The target is an immunoglobulin I-set domain-containing protein from Clupeocephala.

Target sequence: MEGFVETERSQVVSQGDAALIHPPQIHSFPRPGITWFRDGRKIPPSNRIAITLENTLVILSAVAPDAGRYYAQAVNDKNGENKTSHPVVLNIESK

Starting nanobody, numbered sequentially along the chain: QVQLQESGGGLVQAGGSLRLSCAASGNEEYISIMGWYRQAPGKEREFVAAIFEEDFIMYADSVKGRFTISRDNAKNTVYLQMNSLKPEDTAVYYCASLRVLYWGQGTQVTVSS

All structures and binding effects described here are computed predictions, not experimental findings.

The first variant has leucine in place of binder Phe52 and tryptophan in place of Leu98, and the predicted effect on binding is negative. In the starting design, Phe52 in CDR2 rests against target Ala50 and Thr52, while Leu98 in CDR3 grazes target Ala18, Leu20 and Leu60. The variant has no reliable pose, so its contacts cannot explain the result.

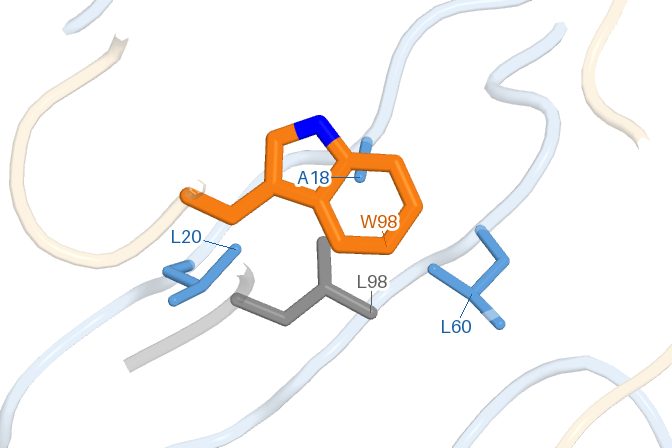
Tryptophan in place of Leu98 near target Ala18, Leu20 and Leu60, with the old side chain gray, the new one orange and target residues blue. Here and below, any dashes link polar atoms that lie close in one sampled model; a bond that most other predictions lack is treated as absent in the text.

Relative to the starting design, a variant with proline in place of Ile33 and tyrosine in place of Glu53 is predicted to bind better. Proline in CDR1 makes lighter contact with target Thr52 than isoleucine does. Tyr53 keeps the packing on target Leu53, adds a hydrogen bond to its backbone and removes a negative charge near target Glu54. Binder Phe52 also reaches target Leu60, although binder Asp61 loses its hydrogen bond to target Asn47. Either substitution could account for the gain, and the pair becomes the current lead.

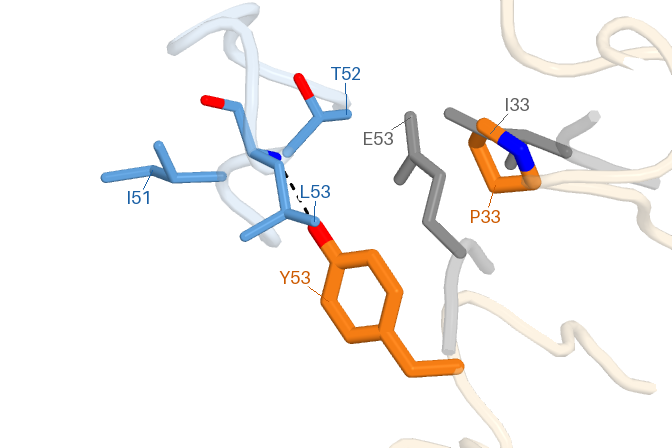
Tyrosine in place of Glu53 and proline in place of Ile33, with target Ile51, Thr52 and Leu53.

With phenylalanine in place of Leu98 and valine in place of Leu101, the binder is expected to grip the target far worse. In the lead, Leu98 skims a nonpolar patch formed by target Ala18, Leu20, Val58 and Leu60, and Leu101 packs against the first two. No dependable pose emerges. A ring at position 98 may crowd the patch, or valine may be too short to reach it.

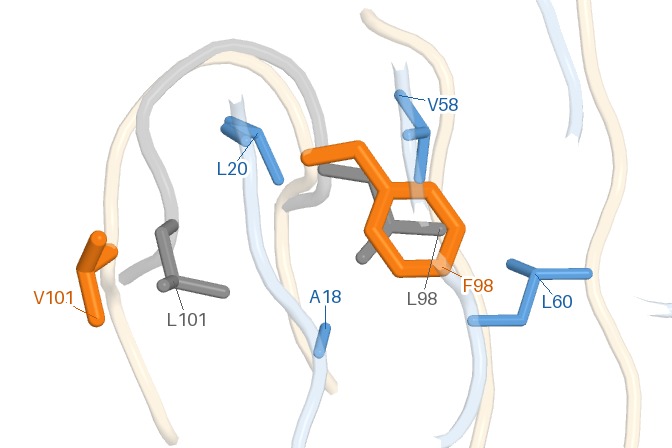
Phenylalanine in place of Leu98 and valine in place of Leu101, overlaid on the earlier pose with target Ala18, Leu20, Val58 and Leu60.

For tryptophan in place of Glu29, aspartate in place of Tyr53 and tyrosine in place of Met58, the predicted verdict on binding is favorable. Binder position 29 has no steady contact before or after. Asp53 stays against target Leu53 without the backbone hydrogen bond. Tyr58 keeps methionine's contacts with target Asn47 and Leu60 and extends to target Ala50. Broader coverage by the flat ring is a plausible, though not isolated, cause. All three substitutions carry forward.

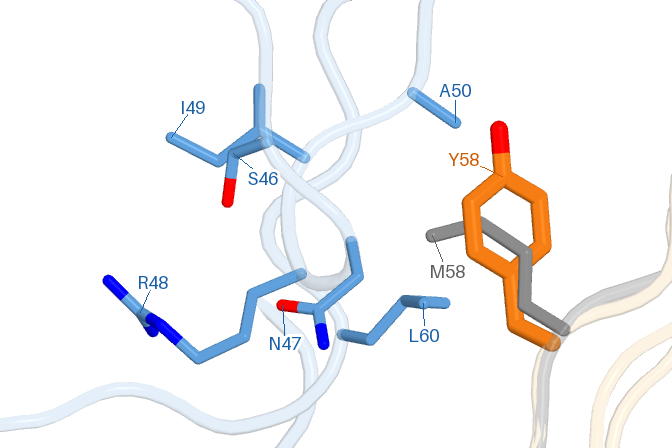
Tyrosine in place of Met58, with target Asn47, Ala50, Leu60 and neighboring residues.

Histidine in place of Asp53 with isoleucine in place of Leu98 gives a computed outcome that is negative for binding. His53 still lies against target Leu53, and Ile98 no longer brushes target Ala18, while binder Phe47 gains contact with target Ser61. These small shifts do not clearly explain the decline.

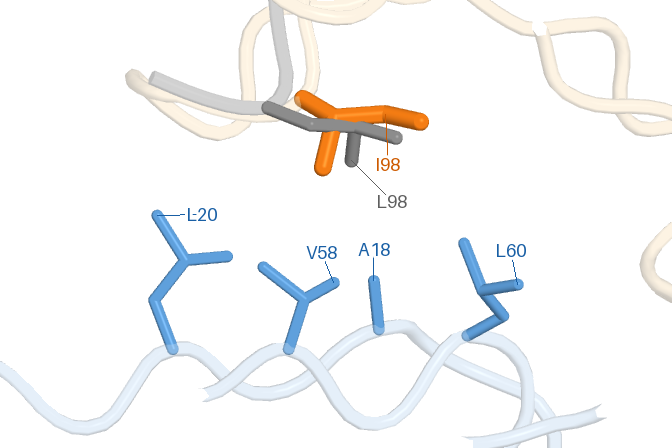
Isoleucine in place of Leu98, with target Ala18, Leu20, Val58 and Leu60.

A variant with isoleucine in place of binder Ala50 and tyrosine in place of Phe52 is predicted to bind much more loosely. In the lead, binder Ala50 just reaches target Leu60, and Phe52 covers target Ala50, Thr52, Val58 and Leu60. The variant cannot be placed reliably, perhaps because this largely nonpolar site has little room for added bulk or a hydroxyl.

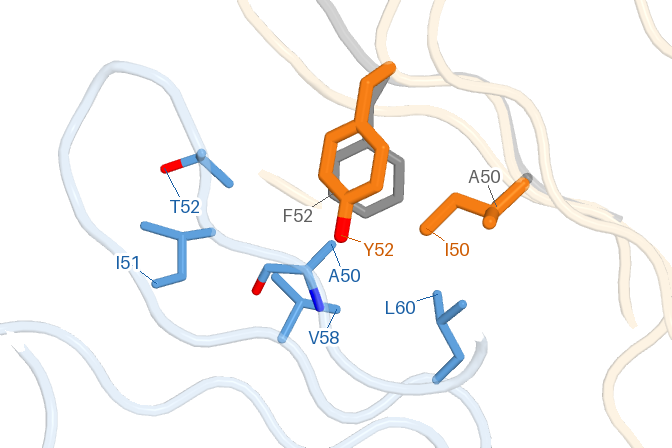
Tyrosine in place of Phe52 and isoleucine in place of binder Ala50, overlaid on the earlier pose with target Ala50, Thr52, Val58 and Leu60.

The modelled effect on binding of leucine in place of Pro33, glutamate in place of Tyr58 and histidine in place of Arg99 is strongly negative. Together they alter the contact with target Thr52, the ring over target Ala50 and Leu60, and the salt bridge from Arg99 to target Glu54. Without a credible pose, their contributions remain unresolved.

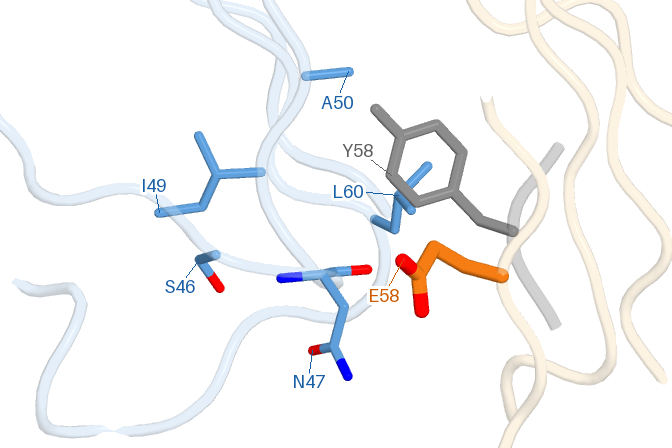
Glutamate in place of Tyr58, with target Asn47, Ala50 and Leu60.

Compared with the current lead, a variant with phenylalanine in place of Tyr58 and isoleucine in place of Leu98 is predicted to bind far worse. Phe58 meets target Asn47, Ala50 and Leu60 just as tyrosine does, and Ile98 again loses its light touch on target Ala18. The recurrence casts suspicion on isoleucine, but the contacts do not explain so large a drop.

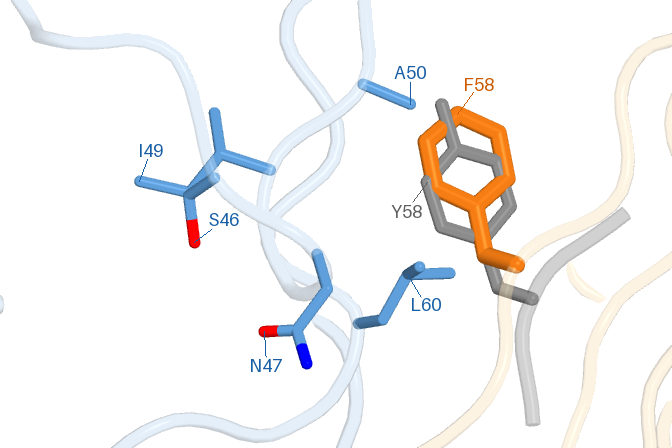
Phenylalanine in place of Tyr58, with target Asn47, Ala50 and Leu60.

With glutamate in place of Pro33, leucine in place of Phe52 and glycine in place of Leu101, the modelled grip is far worse, and the pose is undetermined. The substitutions introduce a charge where proline meets target Thr52, shrink the side chain covering target Val58 and Leu60, and remove the one against target Leu20. Lost nonpolar packing is a reasonable inference.

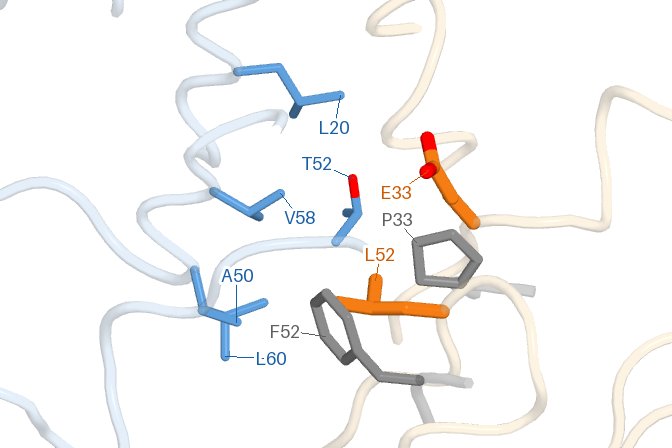
Leucine in place of Phe52 and glutamate in place of Pro33, with target Leu20, Ala50, Thr52, Val58 and Leu60.

For threonine in place of Tyr58 and glycine in place of Val100, the computed binding verdict is unfavorable. Thr58 hydrogen-bonds to the backbone of target Asn47 but gives up the ring's packing there and on target Ala50 and Leu60. Binder position 100 stays at the edge of target Leu20. The new bond apparently does not compensate, although glycine may also loosen CDR3.

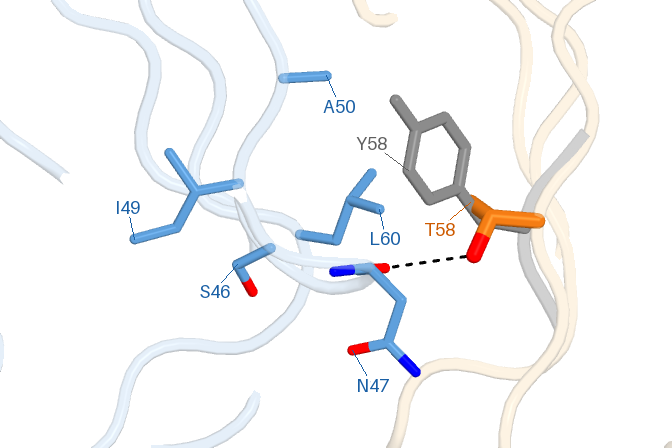
Threonine in place of Tyr58, with target Asn47, Ala50 and Leu60.

Aspartate in place of binder Ala50 with tyrosine in place of Leu101 is computed to be negative for binding. The binder adopts a different pose. Asp50, whose predecessor lies near target Leu60, forms a salt bridge with target Arg69 and a hydrogen bond to target Tyr71. Tyr101 sits on target Phe37 and Gly40 instead of Leu20. A charge may be poorly suited to the original nonpolar site, and the new contacts seem not to make up for leaving it.

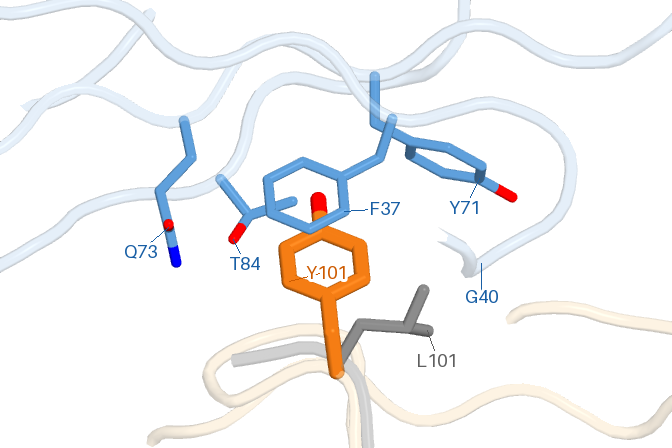
Tyrosine in place of Leu101, with the old binder overlaid on the new pose beside target Phe37, Gly40 and Tyr71.

A variant with tyrosine in place of Arg99 and isoleucine in place of Val100 is expected to bind much more loosely. In the lead, Val100 only grazes target Leu20, whereas Arg99 pairs with target Glu54, a salt bridge that tyrosine cannot form. Losing that charge may matter, but there is no trustworthy pose to confirm it.

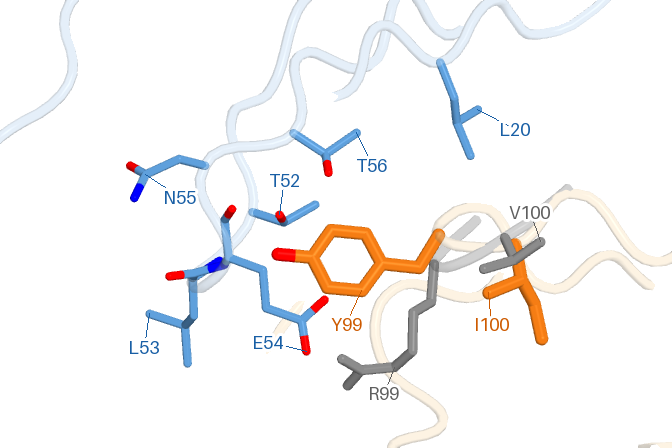
Tyrosine in place of Arg99 and isoleucine in place of Val100, overlaid on the earlier pose with target Leu20 and Glu54.

The predicted effect on binding of isoleucine in place of Tyr58 and glutamine in place of Leu101 is strongly negative. Ile58 retains target Asn47 and Leu60 but misses target Ala50. Gln101 stays on target Leu20 and adds a hydrogen bond to the backbone of target Ala18. Reduced coverage at position 58, or a polar amide beside a nonpolar patch, may outweigh that bond.

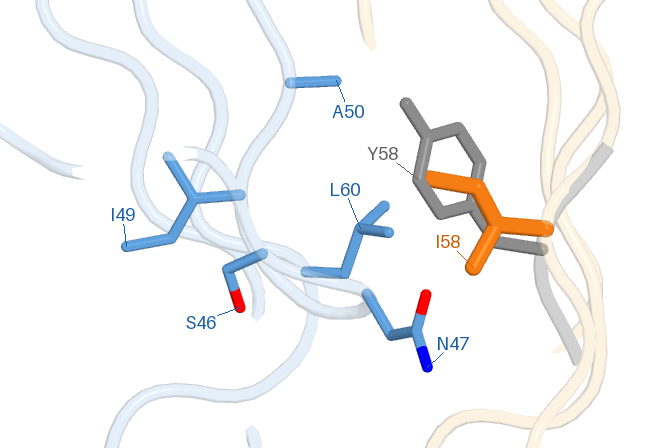
Isoleucine in place of Tyr58, with target Asn47, Ala50 and Leu60.

Relative to the current lead, a variant with arginine in place of Phe56 and phenylalanine in place of Tyr58 is predicted to bind better. Phe56 has no steady contact in the lead, whereas the long, polar arginine hydrogen-bonds to the backbone of target Ile51. Phe58 preserves tyrosine's contacts, and binder Arg99 gains packing against target Glu54. The new hydrogen bond is a likely contributor, and the result suggests that Phe58 alone does not explain the earlier drop alongside Ile98. This variant becomes the current lead.

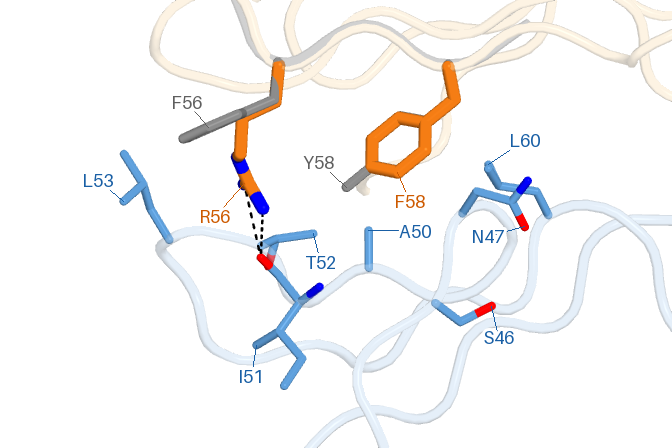
Phenylalanine in place of Tyr58 and arginine in place of Phe56, with target Asn47, Ala50, Ile51 and Leu60.

With phenylalanine in place of Pro33, isoleucine in place of Arg56 and serine in place of Phe58, the binder is predicted to grip far worse and has no reliable pose. It adds bulk near target Thr52 while giving up both the side chain that bonds to target Ile51 and the ring over target Asn47, Ala50 and Leu60. Any of these could contribute.

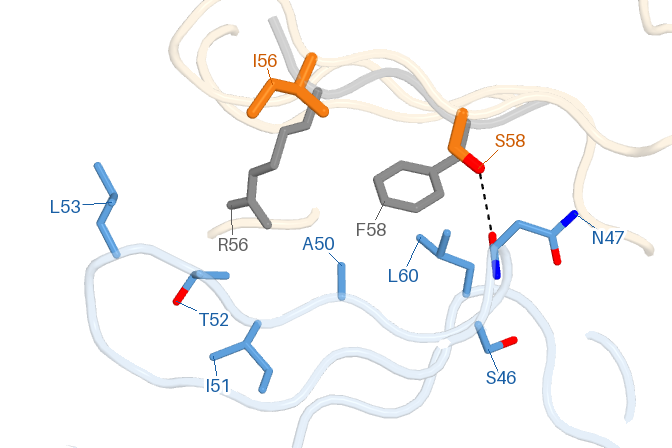
Serine in place of Phe58 and isoleucine in place of Arg56, with target Asn47, Ala50, Ile51 and Leu60.

For proline in place of Glu28 and leucine in place of Phe52, the modelled binding verdict is unfavorable. Binder position 28 has no steady contact in either form. Leu52 only brushes target Ala50, losing the ring's hold on target Thr52, Val58 and Leu60. Nearby binder residues pick up some packing, but Arg99 loses its packing on target Glu54. Leucine appears too small to replace the ring.

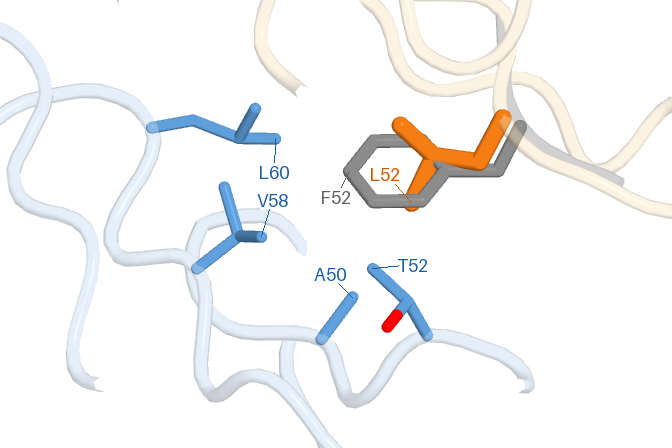
Leucine in place of Phe52, with target Ala50, Thr52, Val58 and Leu60.

Valine in place of Asp53 with tyrosine in place of Arg56 gives a computed outcome that is negative for binding. In the current lead, Asp53 both packs against target Leu53 and hydrogen-bonds to its backbone, whereas valine only packs. Tyr56 has no steady contact, and Arg99 again loses its packing on target Glu54. The missing bonds to the target backbone at Ile51 and Leu53 offer a likely explanation.

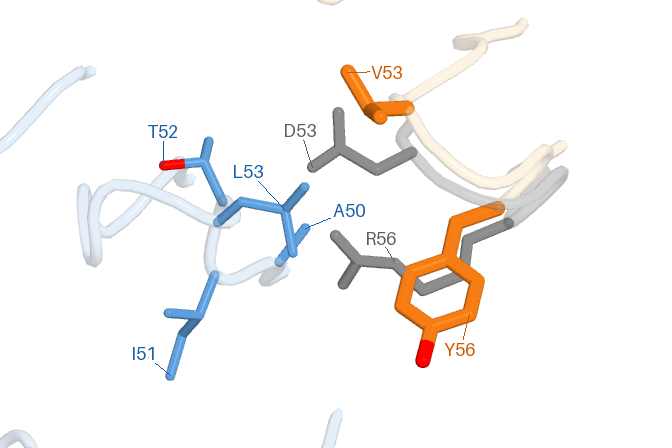
Valine in place of Asp53 and tyrosine in place of Arg56, with target Ile51, Thr52 and Leu53.

A variant with leucine in place of Pro33, tyrosine in place of Asp53 and leucine in place of Arg56 is predicted to bind more loosely. Leu33, like proline, only skims target Thr52. Tyr53 keeps the contacts with target Leu53 and adds a hydrogen bond to target Glu54, but Leu56 loses the bond to target Ile51 and Arg99 its packing on target Glu54. The decline despite a well-engaged Tyr53 is consistent with a role for Arg56.

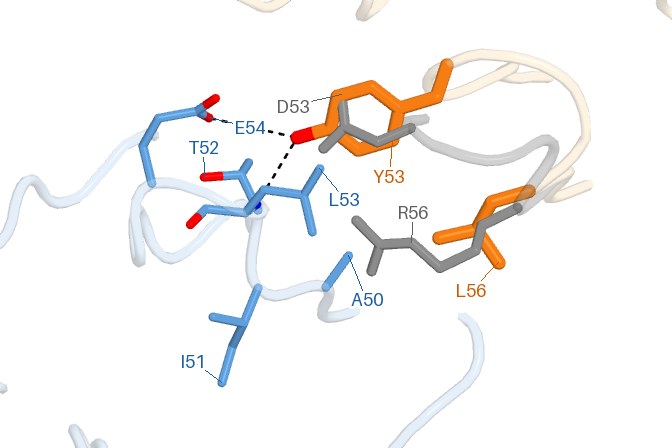
Tyrosine in place of Asp53 and leucine in place of Arg56, with target Ile51, Leu53 and Glu54.

The best design overall carries Trp29, Pro33, Asp53, Arg56 and Phe58. It is predicted to bind far better than the starting nanobody, with moderate confidence in the modelled interface.

Final sequence: QVQLQESGGGLVQAGGSLRLSCAASGNEWYISPMGWYRQAPGKEREFVAAIFDEDRIFYADSVKGRFTISRDNAKNTVYLQMNSLKPEDTAVYYCASLRVLYWGQGTQVTVSS

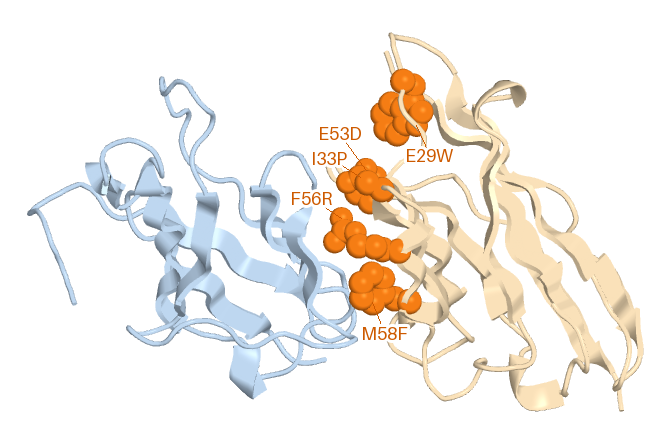
The final complex, with the target pale blue, the binder pale orange and side chains that differ from the start as orange spheres.

The predictions favor aromatic rings over the target's largely nonpolar strand surface around Ala50, Val58 and Leu60: phenylalanine at binder position 52, and phenylalanine or tyrosine at 58. Beside them, they favor side chains able to hydrogen-bond to the target backbone, with arginine at 56 for target Ile51 and aspartate or tyrosine at 53 for target Leu53. Every lead also keeps a small alanine at binder position 50, Arg99 near target Glu54, and Leu98 and Leu101 beside target Leu20. The framework, which no variant alters, supplies Tyr37 and Phe47 against target Leu60, Arg45 paired with target Asp17, and Glu44 against target Lys95.

Because substitutions always come in groups, these preferences are inferences. The predictions disfavor smaller side chains at binder positions 52 and 58, bulk or charge at 50, rings or isoleucine at 98, and loss of Arg56, Arg99 or Leu101. They also disfavor trading nonpolar coverage for an added hydrogen bond.